The target is a type II toxin-antitoxin system PemK/MazF family toxin from Verrucomicrobiota.

Target sequence: MRLPLFSSRATSTPNLVGIQHPALDMLPTVLVCPLKDAEPVTNVRTSLEWEGREYTVLCDLARPINRRSLRRLGEVDAETSERIMEIFLNLLAL

Starting antibody Fv, with each chain numbered sequentially: VH: QVQLVQSGAEVKKPGSSVKVSCKSSGGSKKLYFYSWVRQAPGQGLDWMGGIVPILGLTAYAQKFQGRVTISADIFSNTAYMELNSLTSEDTAVYFCARLVFLEGGEYEEVWGQGTTVTVSS VL: QSALTQPPAVSGTPGQRVTISCSGSDSSMEDAEVNWYQQFPGTAPKLLIYSNNKRPSVVPDRFSGSKSGTSASLAISGLQSEDEAEYYCAAIDKKESAVVFGGGTQLTVL

This is the structural model for those sequences.
Amino acid sequence: MRLPLFSSRATSTPNLVGIQHPALDMLPTVLVCPLKDAEPVTNVRTSLEWEGREYTVLCDLARPINRRSLRRLGEVDAETSERIMEIFLNLLAL
Amino acid sequence: QVQLVQSGAEVKKPGSSVKVSCKSSGGSKKLYFYSWVRQAPGQGLDWMGGIVPILGLTAYAQKFQGRVTISADIFSNTAYMELNSLTSEDTAVYFCARLVFLEGGEYEEVWGQGTTVTVSS
Amino acid sequence: QSALTQPPAVSGTPGQRVTISCSGSDSSMEDAEVNWYQQFPGTAPKLLIYSNNKRPSVVPDRFSGSKSGTSASLAISGLQSEDEAEYYCAAIDKKESAVVFGGGTQLTVL
Repeated sequence: MRLPLFSSRATSTPNLVGIQHPALDMLPTVLVCPLKDAEPVTNVRTSLEWEGREYTVLCDLARPINRRSLRRLGEVDAETSERIMEIFLNLLAL
Repeated sequence: QVQLVQSGAEVKKPGSSVKVSCKSSGGSKKLYFYSWVRQAPGQGLDWMGGIVPILGLTAYAQKFQGRVTISADIFSNTAYMELNSLTSEDTAVYFCARLVFLEGGEYEEVWGQGTTVTVSS
Repeated sequence: QSALTQPPAVSGTPGQRVTISCSGSDSSMEDAEVNWYQQFPGTAPKLLIYSNNKRPSVVPDRFSGSKSGTSASLAISGLQSEDEAEYYCAAIDKKESAVVFGGGTQLTVL
């Protein structure tokens, strides 16, 4: 599964990655993790690369965002997507 | 073999409320979603809403918004659907379904046996 | 009522292949994933196909699904008398934050 990249701002630079399964897309919200510019990786934070830039994924700050506030910019590669999901599921003791 | 067992049939008067329960027979450490679907006699399936219990996130079909409340108790593995201000048009079988997410973006879905609600004066 | 249109009935004979169509009325269906359900009289629906073409392991491989644009199809090969049931398609409507079911198709095995 390839996770979507979003902007919640009027830019083409992503600031969120979606971690919600498509079967939950009836929800008015999308579960997302914030992205920040290249910060240290930890056991709850990992990295992704998008269009030549590196971002840190803050899996510990996952939250629901209203779908209408999001603009889809692209997708994360499958390997990185699996790593993000593994970290998030571990935070829920799943 | 997960099973969903719903509460028993109910006969209700117009203007009253009904609360249907849906208990899972097996626990799961996976992320899951409960959905409520009803079916009037001789009619198709009508989605009412659902809940992600661990996150408390809900969705409701517009036609039921304001009359339906969906909730869950994660410690008892039970989901609930309460429908208020009943009319004869609410006579139906009410089903719960549970979607459990698996590795690789796969999922499983099981359905309860249904709860017949009859609304008559 | 339903934004997903199914034929009200289809029929076939044992051993044949039958298909059941499911058509959306607008372009939002193009990106939607379609599920298929089987329902016998007096029982709950059962998931046959999810995510357009994925089959749960308990479902026989003679059931298959496909999707092209705003149209989806359930195919049943090697038709058997026990396949006589009502079949529903379903998809998520993101704009309405809802799951939408088709009107259902009664399959008769002659």

All structures and binding effects described here are computed rather than measured, and they may be mistaken.

## Candidate 1: CDR-H1 and CDR-H3

With VH K30G+E103R, computed binding goes up. VH Glu103 has no lasting contact with the target, whereas Arg103 forms a salt bridge with target Glu86, lies against Leu89 and hydrogen-bonds to the backbone of Leu94. Arginine suits such a site, offering a long aliphatic stem and a positive, hydrogen-donating tip. VH position 30 only grazes target Leu94 as either residue, so Arg103 is the likelier contributor, though it is not tested alone. This candidate becomes the parent.

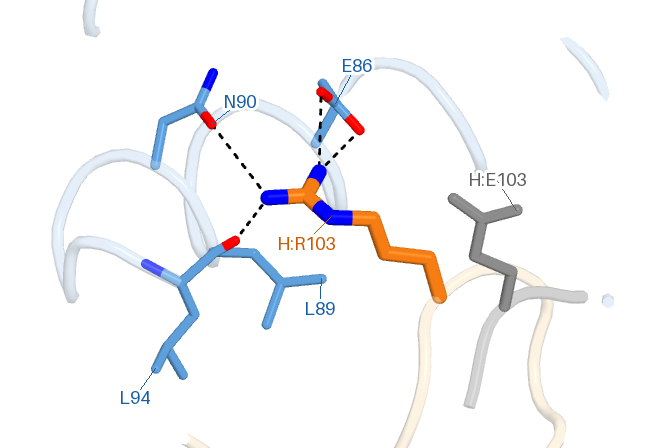
VH E103R near target Glu86, Leu89, Asn90 and Leu94, with the old side chain gray, the new one orange and target residues blue. These views use one predicted model apiece and draw its polar contacts as dashes; the text goes by what most predictions agree on, which may be fewer bonds.

## Candidate 2: the two CDR3 loops

The predicted effect of VH R103V + VL I92W is strongly negative. Valine cannot supply the salt bridge, and in a shifted pose VH Val103 sits by target Met1, Leu3, Ile19 and Met85. VL Ile92 covers target Ala23, Asp25 and Met26, while the bulkier Trp92 meets Met26 and Pro28. Some new contacts form, but VH Phe33 and Trp47 lose target Met26, and VH Val52 loses Leu24. The parent stays.

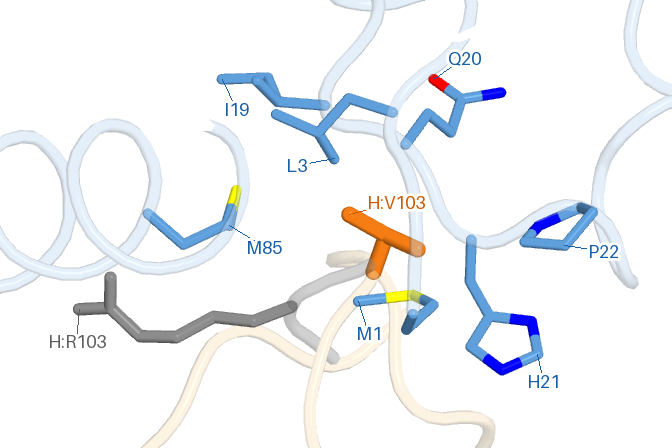
VH R103V, with the parent laid onto the new pose, near target Met1, Leu3, Ile19, His21 and Met85.

## Candidate 3: CDR-H2 and both CDR3 loops

VH A59M+F101Q+R103M + VL K94G is predicted to be highly deleterious. VH Met59 touches target Pro28 in place of Met26 and Leu27. VH Gln101 hydrogen-bonds to the backbone of target Ile19 and His21 but gives up phenylalanine's contacts with Ala23 and Leu24. VH Met103 stays near target Glu86 and Leu89 without a charge, and VL Gly94 trades lysine's salt bridge to target Asp25 for a backbone hydrogen bond to Arg68. The new hydrogen bonds apparently cannot repay the lost packing and charge pairs, and none of the mutations is kept.

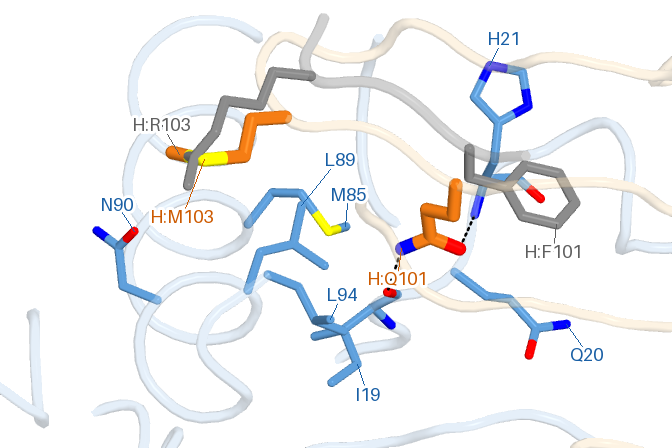
VH F101Q+R103M among target Ile19, Gln20, His21, Met85, Leu89, Asn90 and Leu94.

## Candidate 4: CDR-H1 and CDR-H3

Computed binding drops sharply with VH L31V+F33H+F101I+Y107H, and the complex can no longer be modelled reliably. In the parent, VH Phe33 rests on target Leu24 and Met26, while VH Phe101 and Tyr107 share target His21 and Ala23. VH Leu31 only brushes target Leu94. Exchanging three large aromatic side chains for smaller or more polar ones plausibly strips the cover from this loop, although no single mutation can be blamed. The parent is retained.

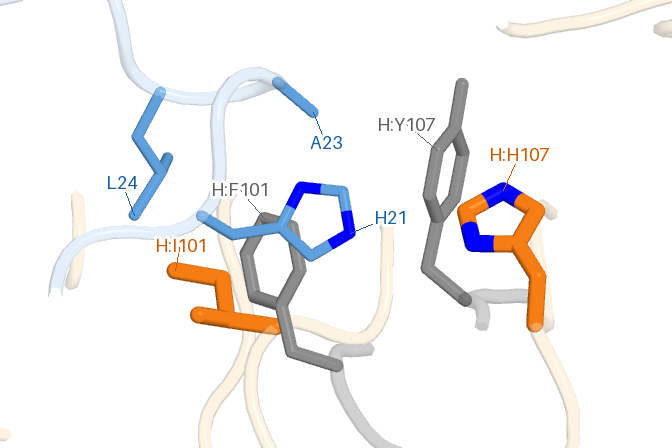
VH F101I+Y107H, laid onto the parent's pose, beside target His21, Ala23 and Leu24.

## Candidate 5: CDR-H2 and CDR-L3

For VH T58V + VL K94Y, the predicted effect is negative by a wide margin. VL Tyr94 still touches target Asp25, but lysine's salt bridge is gone, as is its unfavorable proximity to target Arg67. A bulky ring may be a poor fit between these charged residues. VH position 58 skims target Leu27 and Pro28 before and after, so the contacts do not show what it contributes. Neither mutation carries forward.

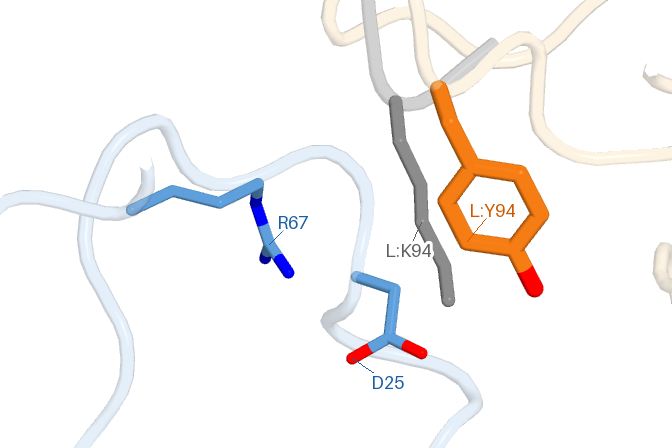
VL K94Y with target Asp25 and Arg67.

## Candidate 6: CDR-H1 and the base of CDR-H3

VH G30R+L99F sends computed binding far down. VH Gly30 and Leu99 make only glancing contact with target Leu94 and Ala23, respectively, and neither replacement engages the target. Elsewhere, VH Leu57 loses target Pro64. These small differences do not explain so large a fall, though bigger side chains could disturb the antibody's own loops. The parent is unchanged.

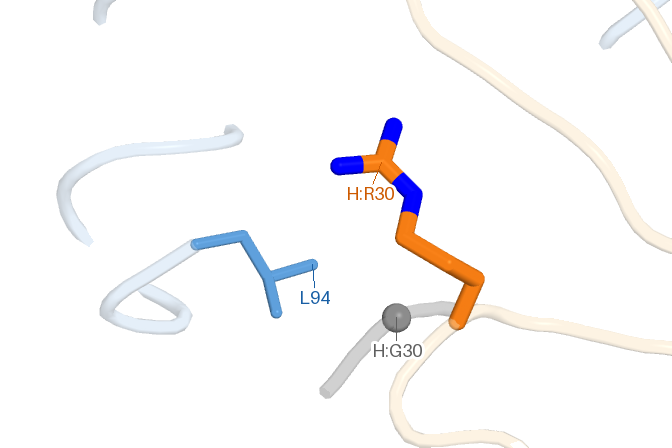
VH G30R and target Leu94.

## Candidate 7: CDR-H2 and CDR-H3

VH V52A+L55D+A59E+F101R is predicted to be severely deleterious. The antibody adopts a different pose. VH Ala52 leaves target Leu24 for Pro64, which VH Asp55 also meets. VH Glu59 moves from target Met26 and Leu27 to Pro28 and hydrogen-bonds to Asn66, while VH Arg101 abandons target His21, Ala23 and Leu24 for Leu89. Burying charges against a largely nonpolar surface is costly, which may explain the move. The candidate is set aside.

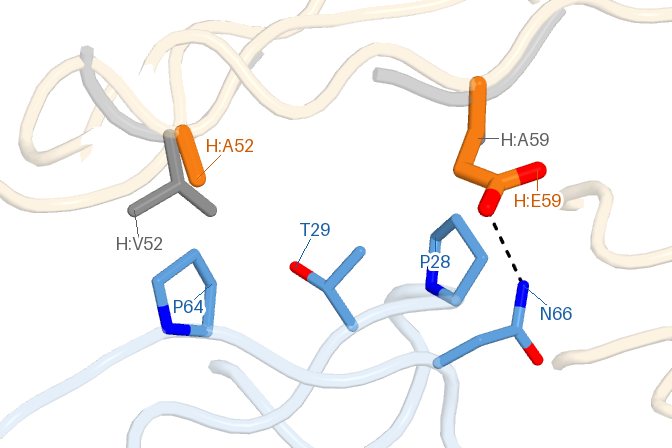
VH V52A+A59E, with the parent laid onto the new pose, near target Pro28, Thr29, Pro64 and Asn66.

## Candidate 8: two positive charges in VH

The predicted effect of VH L57K+Y107R is strongly negative, and no dependable binding arrangement emerges. In the parent, VH Leu57 nestles against target Leu27 and Pro64, and VH Tyr107 against target His21 and Ala23. Neither patch offers an acidic partner, so the new charges would probably shed water with little in return. The parent stays.

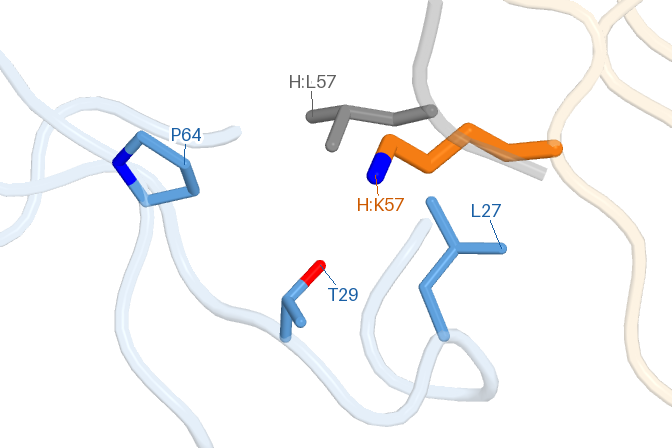
VH L57K beside target Leu27, Thr29 and Pro64.

## Candidate 9: CDR-H1 and CDR-L3

Computed binding goes down with VH K29L + VL S97Y. VL Tyr97 keeps serine's contact with target Pro28 and adds a hydrogen bond to Arg68, and VL Lys94 is no longer close to target Arg67. However, VH Phe101 loses target Ala23. VH position 29 remains marginal to target Leu94. The local gains may come at the expense of fit elsewhere, and both mutations are dropped.

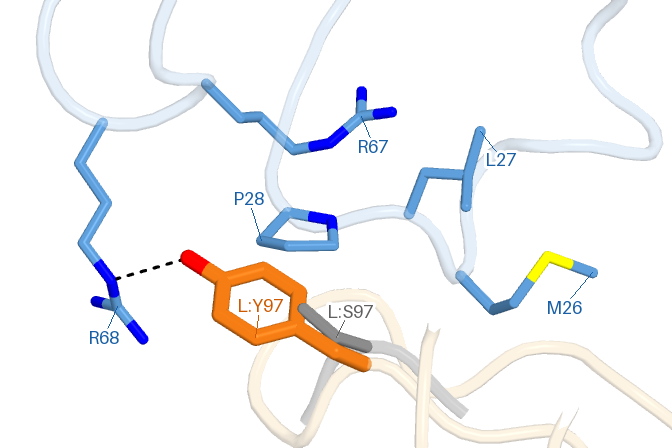
VL S97Y with target Met26, Leu27, Pro28, Arg67 and Arg68.

## Candidate 10: CDR-L1 and CDR-L3

VL S28N+A98S is predicted to be beneficial. VL position 28 makes no sustained target contact as either residue, and VL Ser98 grazes target Met26 just as alanine does. The contacts leave the gain unexplained, although an effect on loop shape is possible. This candidate becomes the parent, keeping VH K30G+E103R.

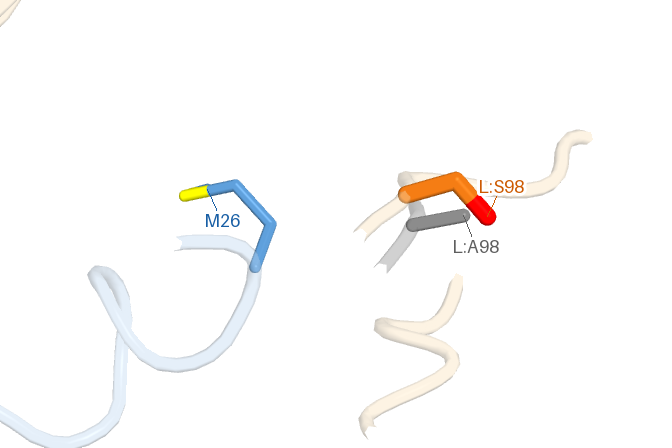
VL A98S next to target Met26.

## Candidate 11: two sites in CDR-H3

With VH R103P+Y107R, the predicted effect is negative. VH Pro103 loses everything arginine does at target Glu86, Leu89 and Leu94. VH Tyr107 only brushes target Ala23 in this parent, and Arg107 makes similarly faint contact with Ala23 and His21. CDR-H2 also loosens, as VH Ile54 loses target Leu92 and Leu94 and VH Leu55 loses target Leu31. The result fits a useful role for Arg103, and the parent is retained.

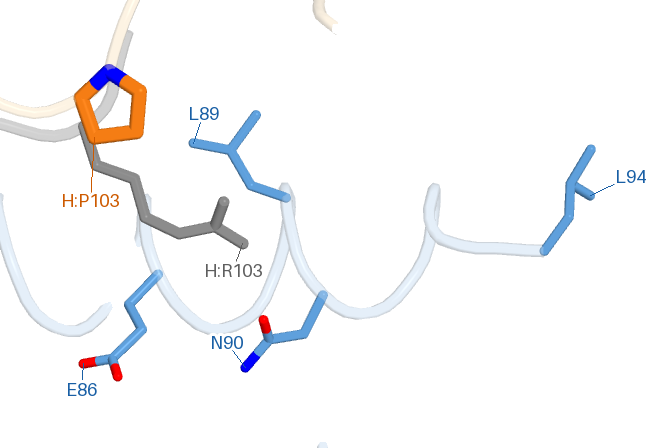
VH R103P near target Glu86, Leu89, Asn90 and Leu94.

## Candidate 12: CDR-H3 and CDR-L3

Computed binding falls steeply for VH R103E + VL K94L+S98V+V99S, which yields no trustworthy model of the complex. Judging from the parent, VH Glu103 would put a negative charge near target Glu86, and VL Leu94 cannot pair with target Asp25. VL Ser99 would offer target Met26 less nonpolar surface than valine does, while VL position 98 lies at that methionine's fringe. Their separate effects are unknown, and none is kept.

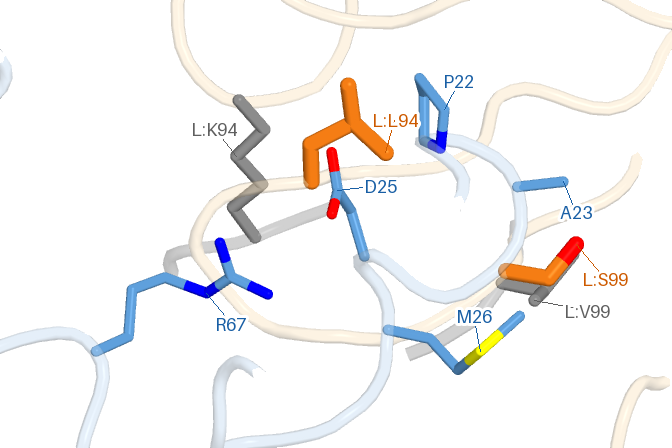
VL K94L+V99S, laid onto the parent's pose, with target Pro22, Ala23, Asp25, Met26 and Arg67.

## Candidate 13: smaller side chains in VH

VH K29G+F101L is predicted to be deleterious. VH Leu101 holds target His21 and Leu24 but misses Ala23, suggesting that the broader phenyl ring covers this patch better. VH Gly29 loses lysine's faint contact with target Leu94. VH Leu102 and Glu106 gain backbone hydrogen bonds to target His21, but VH Ile54 and Leu55 let go of target Leu92, Leu94 and Leu31. The parent stands.

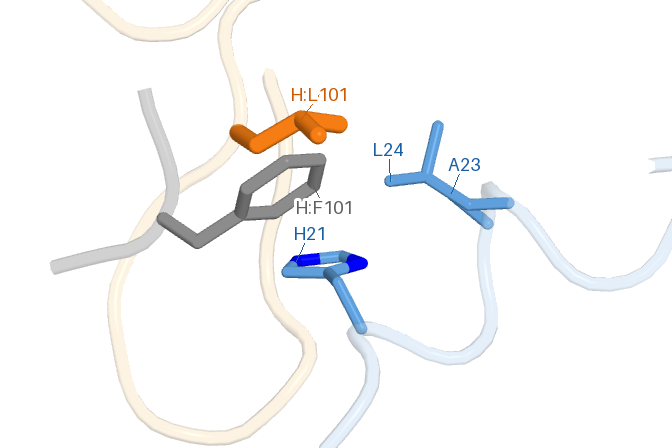
VH F101L against target His21, Ala23 and Leu24.

## Candidate 14: CDR-H3, CDR-L1 and CDR-L3

The predicted effect of VH L99I + VL E33L+D93L+K94P is positive. VL Leu33 settles against target Pro22, which glutamate only skims. VL Pro94 lies against target Asp25 and Arg67, giving up lysine's salt bridge to the first but also its likely repulsion from the second. VL Leu93 just reaches target Asp25, VH position 99 stays out of contact, and VH Ile54 loses target Leu94.

The salt bridge is therefore dispensable in this combination. Added nonpolar contact, fewer charges near the target loop and a stiffer CDR-L3 could all help. All four mutations pass into the new parent.

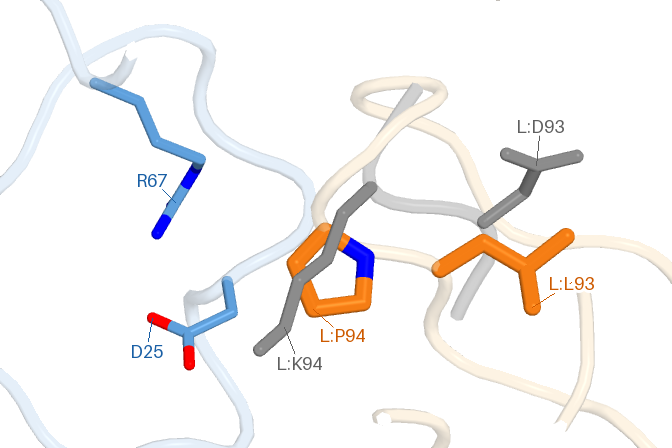
VL D93L+K94P beside target Asp25 and Arg67.

## Candidate 15: the two CDR1 loops

VH F33R + VL L33W lowers computed binding greatly, leaving the antibody without a reliable placement. Arginine would bring a charge to where VH Phe33 meets target Leu24 and Met26, and tryptophan may crowd the spot where VL Leu33 meets target Pro22. Either could be responsible, and neither is adopted.

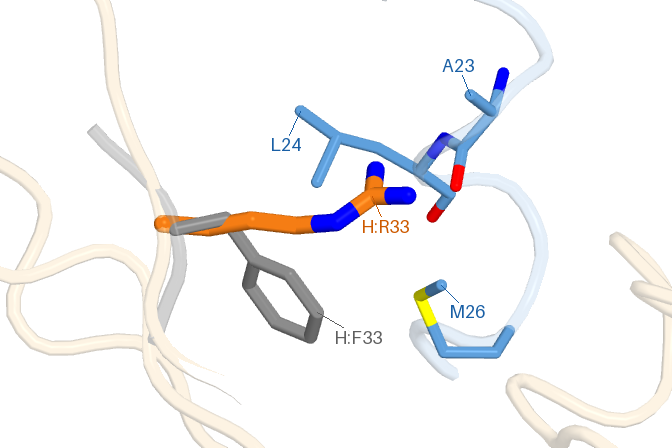
VH F33R, laid onto the parent's pose, near target Ala23, Leu24 and Met26.

## Candidate 16: CDR-L2 and CDR-L3

VL S51L+L93R is predicted to be neutral. VL Ser51 only brushes target His21, whereas Leu51 makes fuller contact with Pro22 and Ala23. VL Arg93 stays at the edge of target Asp25, as leucine does, and forms no salt bridge. The extra contact brings no clear net gain, so the parent stays.

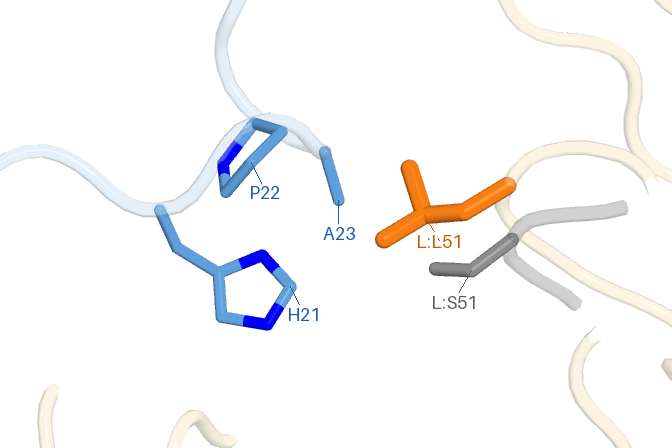
VL S51L with target His21, Pro22 and Ala23.

## Candidate 17: three VH loops and CDR-L3

For VH L31W+T58W+Y107E + VL P94A, the predicted effect is strongly negative. VH Leu31 rests against target Leu94 in the parent, yet the larger Trp31 only grazes Leu89 and Leu94. VH Trp58 remains marginal to target Leu27 and Pro28. VH Glu107 largely loses tyrosine's hold on target His21 and Ala23, and VH Gly105 loses its backbone hydrogen bond to His21. VL Ala94 keeps proline's contacts. Weaker cover around target His21 is one plausible cause, and the parent is kept.

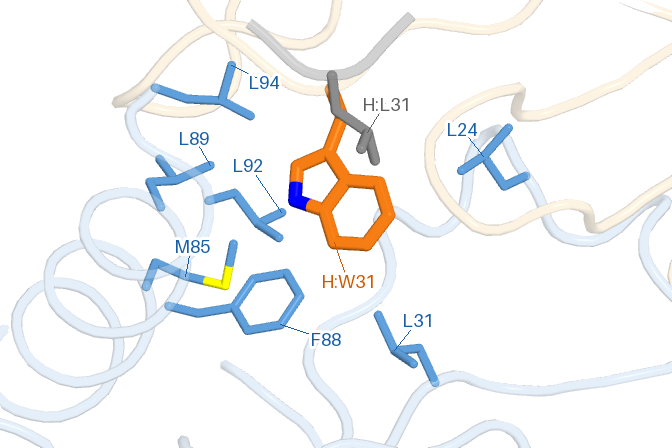
VH L31W among target Leu24, Leu31, Met85, Phe88, Leu89, Leu92 and Leu94.

## The resulting design

Candidate 14 is the best overall, with a confidently modelled interface and predicted binding far above that of the start. It carries VH K30G+L99I+E103R + VL S28N+E33L+D93L+K94P+A98S.

Its sequence: VH: QVQLVQSGAEVKKPGSSVKVSCKSSGGSKGLYFYSWVRQAPGQGLDWMGGIVPILGLTAYAQKFQGRVTISADIFSNTAYMELNSLTSEDTAVYFCARIVFLRGGEYEEVWGQGTTVTVSS VL: QSALTQPPAVSGTPGQRVTISCSGSDSNMEDALVNWYQQFPGTAPKLLIYSNNKRPSVVPDRFSGSKSGTSASLAISGLQSEDEAEYYCAAILPKESSVVFGGGTQLTVL

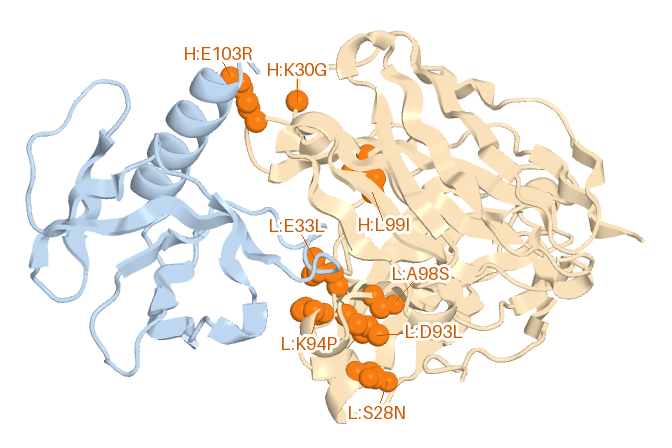
The whole final complex, with the target pale blue, the binder pale orange and side chains that differ from the start as orange spheres.

## What the target wants

The predictions favor a mostly nonpolar cradle for the target loop from His21 to Pro28. VH Phe101 and Tyr107 supply aromatic cover for target His21 and Ala23, aided by the backbone hydrogen bond from VH Gly105. VH Phe33, Val52 and Phe101 meet target Leu24. VH Phe33, Trp47 and Ala59 surround target Met26 together with VL Ile92 and Val99. Aliphatic residues complete the rim: VH Leu57 at target Leu27 and Pro64, VH Leu31, Ile54 and Leu55 at target Leu94, Leu92 and Leu31, and VL Leu33 at target Pro22.

At VH 103, the predictions favor arginine, which in the final model pairs with target Glu86, lies along Leu89 and hydrogen-bonds to Asn90 and the Leu94 backbone. Between target Asp25 and Arg67, the best design uses a compact, uncharged proline at VL 94.

The predictions disfavor charges at the nonpolar VH positions 33, 57, 59, 101 and 107, smaller replacements for the aromatic residues, and bulk added where it finds little to touch. Every candidate changes several residues, so these preferences are inferred from combinations rather than established one position at a time.